Changing a nanobody at the helical face of an HxlR-type protein

The nanobody covered a mostly helical surface on its target, an HTH hxlR-type domain-containing protein from Pseudomonadota. The site combined a hydrophobic patch with nearby histidines, an exposed phenylalanine and acidic side chains toward its edges. All structures and binding effects described here were computed predictions, not laboratory measurements.

Target sequence: MPVSPIAPLSQMMAEYSDPSQCPVRNVLDQLGDKWSVLIISALAHRPYRFGELKREISDISQRMLTQTLRDLQADGLIERTVFPTTPPSVEYKLSPMGHSFLVPLSAMVDWAFEHFPAIREARQEFAKAA

Starting nanobody: QVQLVESGGGLVQAGGSLRLSCAVSGRTSGIAAIGWFRQAPGKEREFVAGINLKDDRTYVADSAKGRFTISRDNAKNSVYLQMDSLKPEDTALYYCAALRLGLPPGYWDSGIFRYWGQGTQVTVSS

Predicted complex (target, then binder):
Amino acid sequence: MPVSPIAPLSQMMAEYSDPSQCPVRNVLDQLGDKWSVLIISALAHRPYRFGELKREISDISQRMLTQTLRDLQADGLIERTVFPTTPPSVEYKLSPMGHSFLVPLSAMVDWAFEHFPAIREARQEFAKAA
Amino acid sequence: QVQLVESGGGLVQAGGSLRLSCAVSGRTSGIAAIGWFRQAPGKEREFVAGINLKDDRTYVADSAKGRFTISRDNAKNSVYLQMDSLKPEDTALYYCAALRLGLPPGYWDSGIFRYWGQGTQVTVSS
Repeated sequence: MPVSPIAPLSQMMAEYSDPSQCPVRNVLDQLGDKWSVLIISALAHRPYRFGELKREISDISQRMLTQTLRDLQADGLIERTVFPTTPPSVEYKLSPMGHSFLVPLSAMVDWAFEHFPAIREARQEFAKAA
Repeated sequence: QVQLVESGGGLVQAGGSLRLSCAVSGRTSGIAAIGWFRQAPGKEREFVAGINLKDDRTYVADSAKGRFTISRDNAKNSVYLQMDSLKPEDTALYYCAALRLGLPPGYWDSGIFRYWGQGTQVTVSS
């Protein structure tokens, strides 16, 4: 299939009359969440244990980390492995599909670092006009 | 904007050593991986060695294993490639590259890297 760098949303969604079957909507429901992005970013270079992830993402609650890990696993983006140690140890790592997401994610992360100073300035100017 | 400047290339006899330096400057916040790549004339750019900056885990391509070592100096914001036992087939333009995500072994592909230096030439005579 020919690939356009930028295609109209209507063109990309022409195959899906039911919005719930739209791949873009489904992926964004999971990966438009900041916790999912931060967890995937943390797992990019190695497996982590739950406590390590909690410390790495210090502002996430334990409940939210548990739920987000479950959701990422359900989508096949991460793998959970239980090792038979005493007590048992659990690790999370990116699946091959999860690693393939690092390509588009790296572009988004780079954009954020490049433009956040300008976004912050724009927010300040908007607040002054209000 | 991230700026990468390689140095330390040159002409060396087979069996010799060189140390390449990659100085990283500019908006370096969040840089998490730095890799060395090389490109010989008529060939594809290939991975040589890489380092994850969060935990200093390093990886070296099979062609350079046991001969090349990657390291960094946090104080100088620099990454080094120590190249020992150089062979004529190591002759290439060497680039450093940077990324704001870490990478595990097997995923150090040139296509994911966002920032590149201009390269430094290494020539190994027989």

At the start, the binder's CDR3 lay across target residues from S41 and H45 to D110 and F113. CDR2 met target H45, R46 and E56, while CDR1 reached target F113 and E114. A script chose the changes, and each mutant was built on and compared with the best design so far, which I call the template.

The first mutant combined L103->I and I112->L in CDR3. Binder L103 had only grazed target A44 and H45, while I112 had rested against target L102 and V103. After these changes, the predicted affinity was lower. The mutant could not be placed reliably on the target. Both changes kept hydrophobicity but moved a branch point, so shape may have mattered at either position.

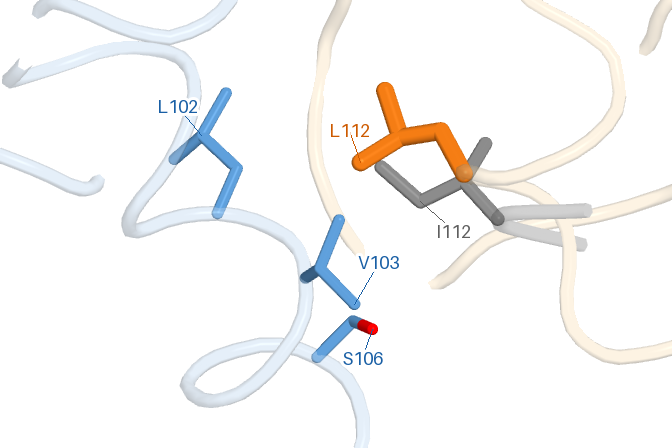
Binder I112->L beside target L102, V103 and S106, with the old side chain gray, the new one orange and target residues blue. Only one of the repeated predictions is pictured each time, with dashes for its possible hydrogen bonds; a bond that most other predictions lack is treated as absent in the text.

The next mutant paired S29->R in CDR1 with I112->L. Binder S29 had touched target F113, and I112 had touched target L102 and V103. In this variant, the modelled interaction was greatly weakened, and no dependable pose emerged. A bulky arginine may have fitted poorly beside the phenylalanine, though I112->L, shared with the previous mutant, was also a suspect.

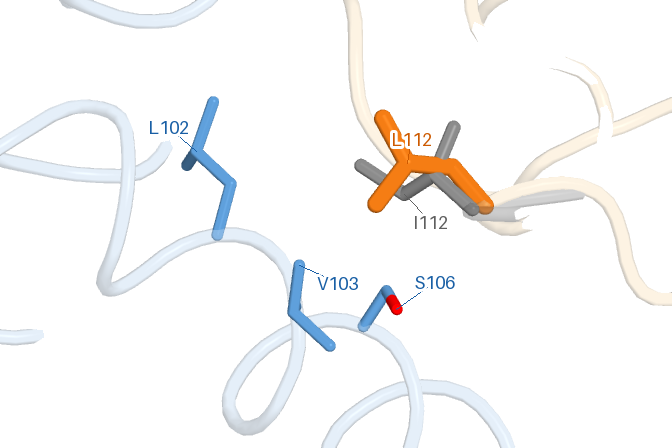
Binder I112->L with target L102, V103 and S106.

R57->W in CDR2 came with Y107->Q in CDR3. Binder R57 had lain against the similarly charged target R46, and Y107 against target H99. Following these changes, the complex showed impaired predicted binding. Its geometry was uncertain, but losing the tyrosine ring or adding a large tryptophan may have outweighed any relief from charge repulsion.

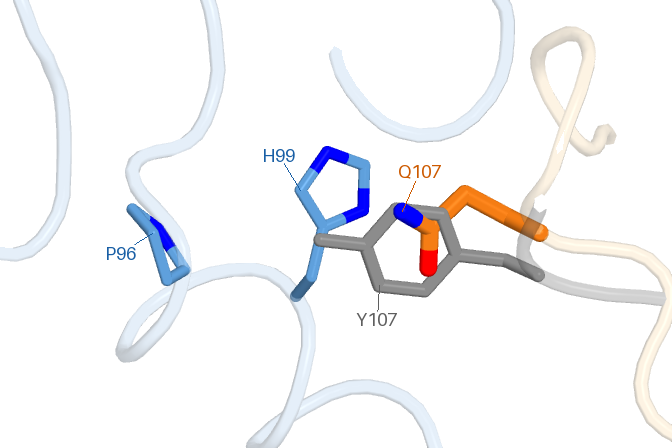
Binder Y107->Q near target P96 and H99.

P104->G and G111->E both fell in CDR3. Binder P104 had leaned on target H45 and H99, while G111 had no consistent contact. It seemed that the pair left predicted affinity higher, and this mutant became the template. Binder G104 formed backbone-to-backbone hydrogen bonds with target A44 and H45, whereas E111 only brushed target V103. Binder Y107 also reached target A44 and L94, and the I112 backbone bonded to target S106, although L101 lost target L102 and I112 lost target V103. Proline lacks an amide hydrogen and restricts the backbone, so glycine plausibly let the loop settle closer, but neither change was tested alone.

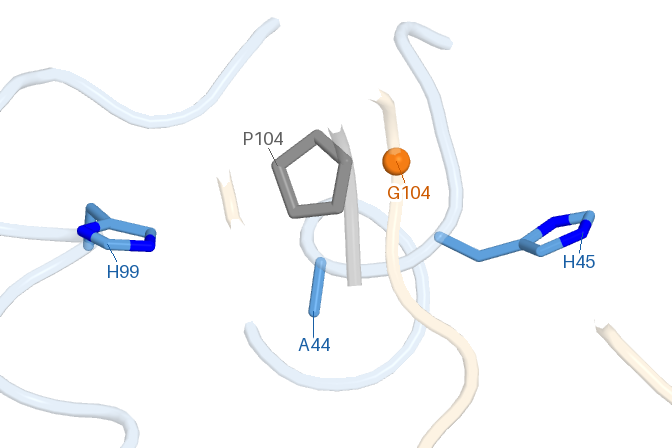
Binder P104->G beside target A44, H45 and H99.

S110->A changed a CDR3 serine that had no regular partner on the target. After it, predicted affinity was about the same, and the template was kept. Alanine made no lasting contact either, suggesting that the hydroxyl contributed little.

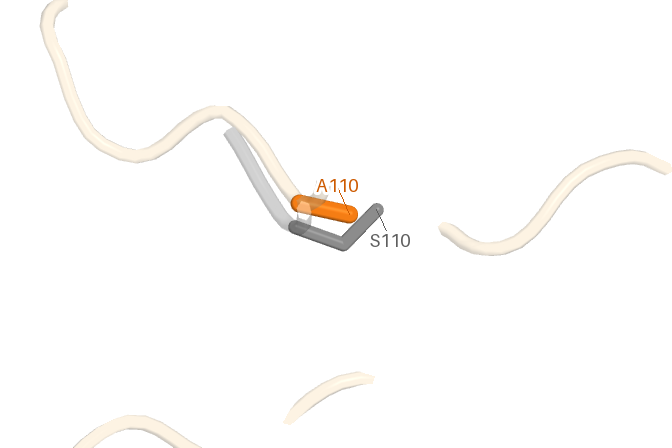
Binder S110->A, with no target residue close enough to draw.

L101->R and G104->K came next. Binder L101 had sat against target S41, L105 and S106, and G104 had bonded to the backbone of target A44 and H45. In this mutant, the predicted interaction was severely weakened. No reliable pose was found. Burying a charge in leucine's place or crowding the close backbone approach could each have been responsible.

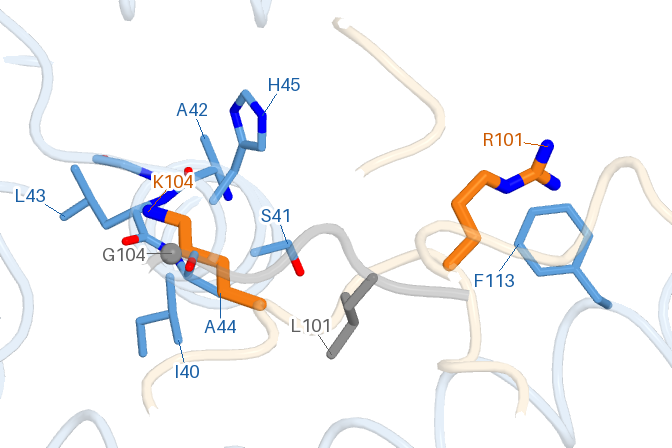
Binder L101->R and G104->K laid onto the earlier design's pose, with target I40 through R46 and F113.

Another mutant carried L101->V and Y107->W. Binder L101 had contacted target S41, L105 and S106, and Y107 had covered target A44, L94 and H99. Following these changes, modelled binding was impaired. V101 retained only target S41, and W107 met target P96 and H99 while leaving A44 and L94. Valine was perhaps too short and tryptophan too large, though their effects could not be separated.

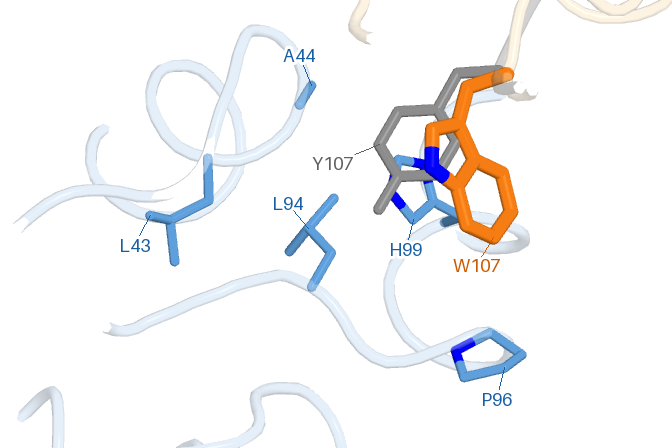
Binder Y107->W among target L43, A44, L94, P96 and H99.

L99->V shortened a CDR3 residue that had only skimmed target S106. This change appeared to leave predicted affinity higher, and it entered the template. V99 still only skimmed that serine, but binder D109 gained a hydrogen bond to target H99, and L101 traded target L105 for L102. The benefit was probably indirect, with the smaller, beta-branched residue adjusting how the loop sat.

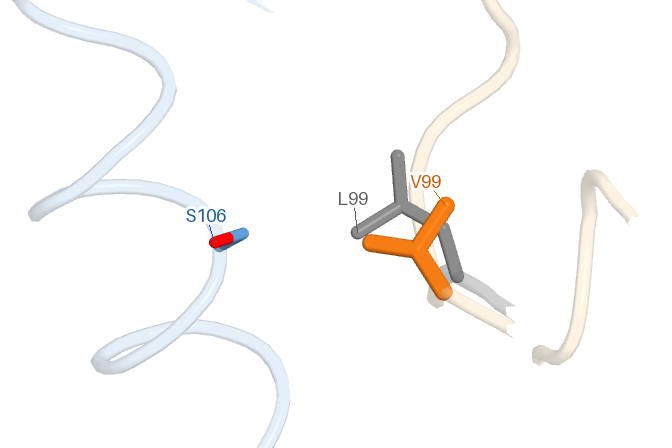
Binder L99->V near target S106.

L103->V was combined with R114->P in CDR3. Binder L103 had lightly touched target A44, H45 and L102, while R114 had hydrogen-bonded to target S106 and lain along S106, A107 and D110. After these changes, computed affinity was lower. V103 remained marginal, and P114 kept only a faint contact with target S106. Binder L101 regained target L105, but G104 lost its bond to target H45, and Y107 left target A44 and L94. Proline may have both removed useful contacts and distorted the loop, with valine's share unknown.

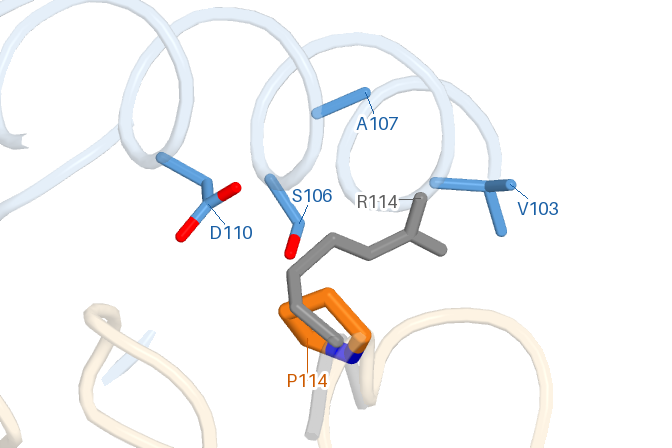
Binder R114->P beside target V103, S106, A107 and D110.

I34->V in CDR1 accompanied Y107->H. Binder I34 had no persistent contact, while Y107 had rested on target A44, L94 and H99. In this variant, the predicted interaction was roughly preserved, and the template stayed. V34 remained out of contact. H107 kept the tyrosine's partners, added target L102 and hydrogen-bonded to target H99, while binder R100 gained a salt bridge to target E114. Histidine's flat ring apparently substituted adequately, though the extra contacts brought no clear gain.

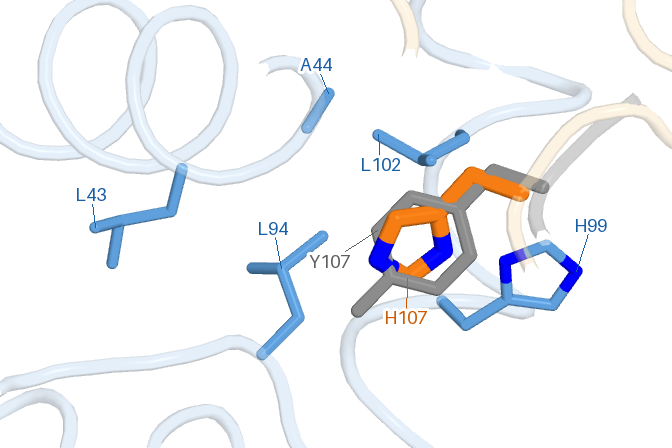
Binder Y107->H among target L43, A44, L94, H99 and L102.

R57->I was then paired with S110->A. In this template, neither binder residue consistently touched the target. Following the pair, the complex showed improved predicted binding, and both changes were carried forward. Neither new residue made a stable contact, and binder L101 lost target L102, so the contacts did not explain the gain. The earlier neutral result for S110->A pointed tentatively to R57->I, but it came from a different template.

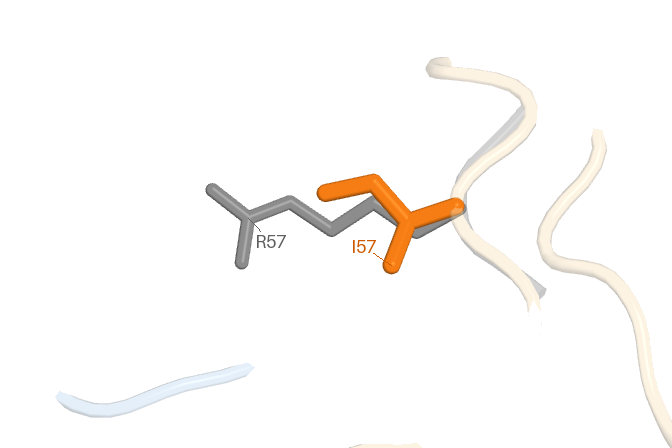
Binder R57->I, with no target residue near enough to draw.

I112->A trimmed a binder residue that now lay against target L102 and V103 and bonded through its backbone to target S106. It seemed that this change left modelled affinity lower. A112 kept the backbone bond and target V103 but lost target L102. Binder E111 also settled against target V103. Isoleucine's reach across the hydrophobic patch was likely what alanine could not replace.

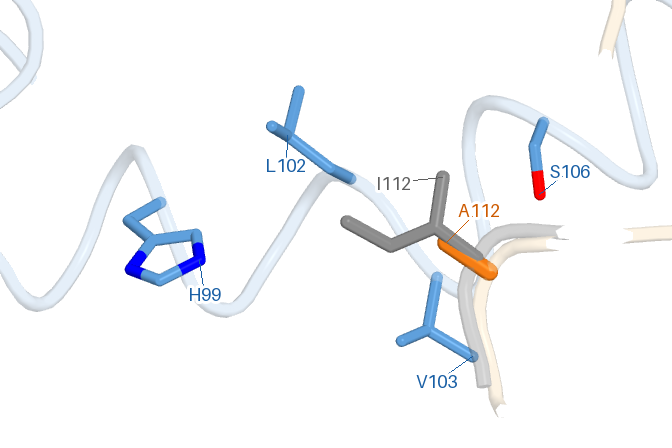
Binder I112->A with target H99, L102, V103 and S106.

K54->L in CDR2 came with Y107->A. Binder K54 had formed a salt bridge with target E56, and Y107 had covered target A44, L94, H99 and L102. After these changes, predicted affinity was lower. L54 rested on target H45 instead, and A107 hardly reached the target. Among other shifts, binder L101 lost target S41 and D109 lost its bond to target H99. Losing the charge pair, the ring or both could account for the result.

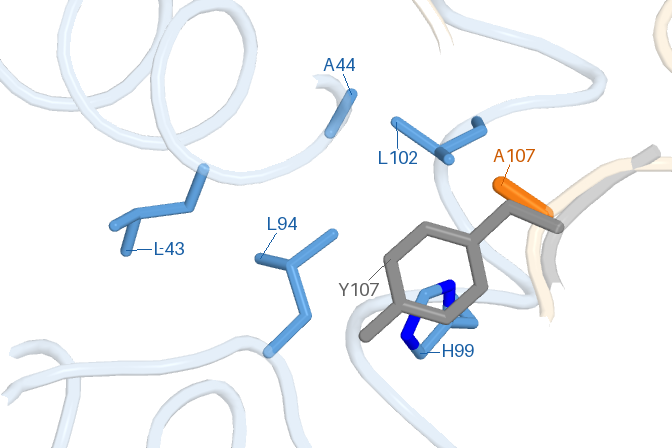
Binder Y107->A among target L43, A44, L94, H99 and L102.

Y107->F removed just the hydroxyl from the binder ring lying on target A44, L94, H99 and L102. In this mutant, the computed interaction was essentially preserved, and the template kept tyrosine. F107 held all the same partners, suggesting that the ring did the work and the hydroxyl was dispensable.

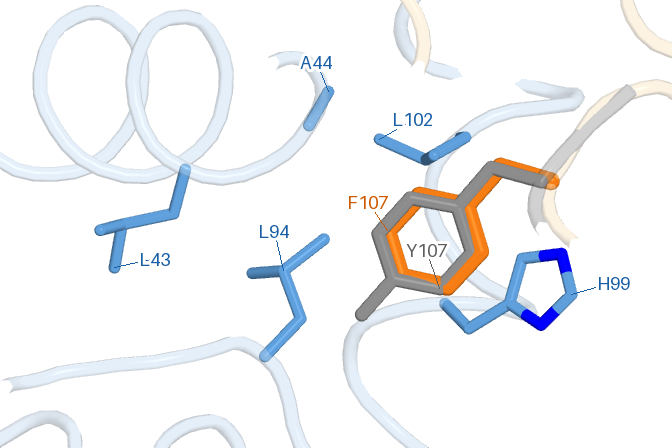
Binder Y107->F among target L43, A44, L94, H99 and L102.

Y107->R put a flexible, charged chain in place of that same ring on target A44, L94, H99 and L102. Following this change, predicted binding was impaired. R107 kept target L94 and H99, even hydrogen-bonding to the latter, but lost target A44 and L102. A polar bond apparently could not make up for a ring that matched this largely nonpolar patch.

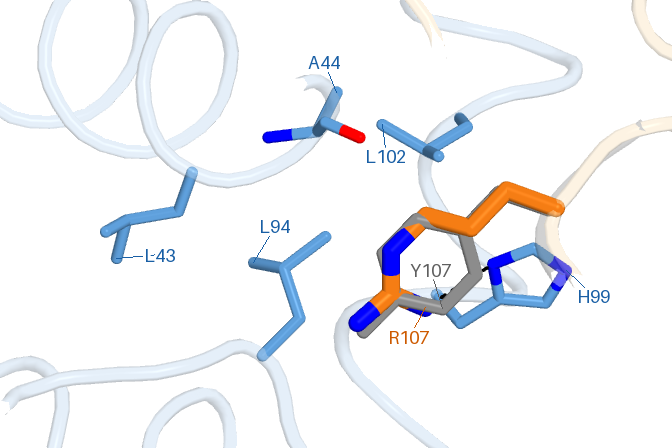
Binder Y107->R among target L43, A44, L94, H99 and L102.

R100->I and Y115->R altered opposite ends of CDR3. Binder R100 had made a salt bridge with target D110 and leaned on target F113, while Y115 had lain against target D110 and hydrogen-bonded to it and to target E114. Together the changes appeared to leave predicted affinity lower. I100 touched target V109 and F113, and R115 formed salt bridges with target D110 and E114. Exposed charge pairs often yield little net energy, so the new ones may not have repaid the loss of the original arrangement.

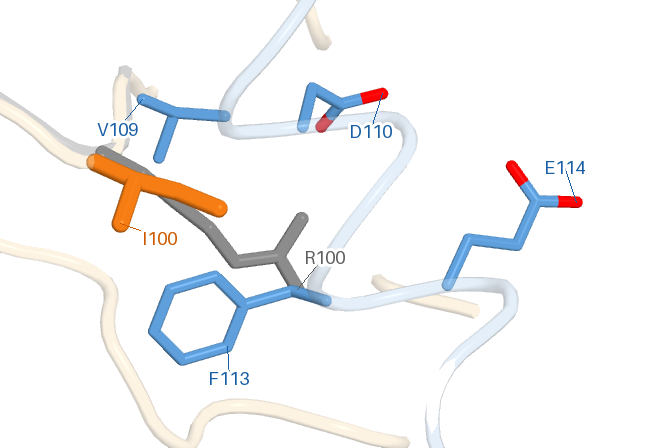
Binder R100->I beside target V109, D110, F113 and E114.

G104->K was paired with R114->Q. Binder G104 had bonded to the backbone of target A44 and H45, and R114 had engaged target S106, A107 and D110. After these changes, predicted affinity was much lower, with no trustworthy pose to inspect. Both mutants containing G104->K fared very poorly, consistent with too little room for lysine, although each carried another change.

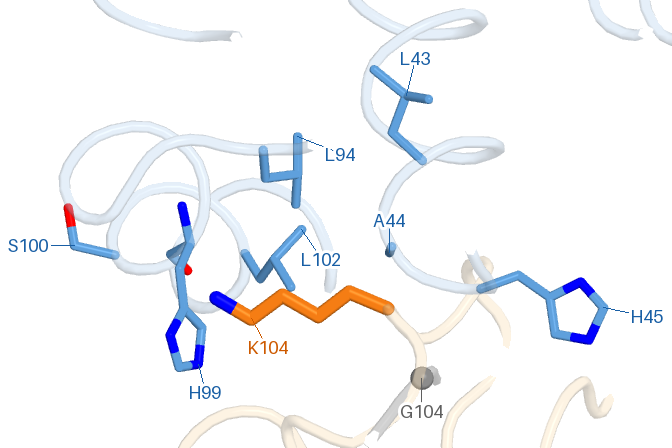
Binder G104->K laid onto the earlier design's pose, with target L43, A44, H45, L94, H99, S100 and L102.

The best design overall carried R57->I, L99->V, P104->G, S110->A and G111->E. It was predicted to bind far better than the start, and its interface was modelled with confidence.

Final nanobody: QVQLVESGGGLVQAGGSLRLSCAVSGRTSGIAAIGWFRQAPGKEREFVAGINLKDDITYVADSAKGRFTISRDNAKNSVYLQMDSLKPEDTALYYCAAVRLGLGPGYWDAEIFRYWGQGTQVTVSS

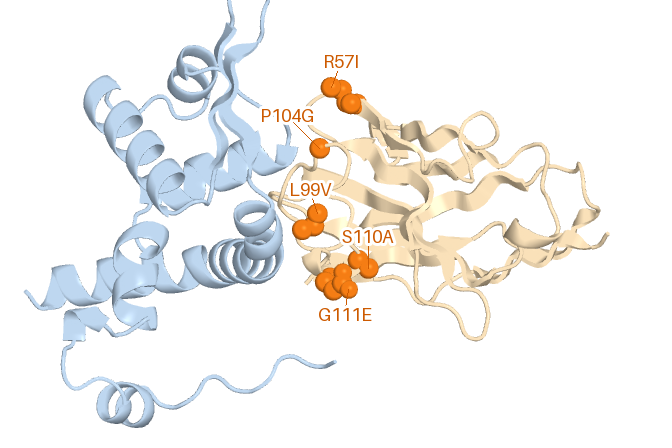
The final complex, with the target pale blue, the binder pale orange and side chains that differ from the start as orange spheres.

Taken together, the predictions favored a CDR3 whose backbone closely approached target A44 and H45, through binder G104 and, for the histidine, G102. They favored leucine at binder 101 against target S41 and S106, and isoleucine at binder 112 over target L102 and V103. Binder 107 suited a medium-sized aromatic ring on target A44, L94, H99 and L102, with tyrosine, phenylalanine and probably histidine serving similarly. Valine was preferred to leucine at binder 99 despite making little contact.

Around that core, the favored design kept binder R100, R114 and Y115 along the helix bearing target S106, D110 and E114, with binder D109 bonded to target H99 and binder K54 paired with target E56, though none of these was changed alone. The predictions argued most directly against alanine at binder 112 and arginine at binder 107. Less directly, through paired changes, they argued against proline at binder 114 and long, positively charged side chains at binder 101 or 104.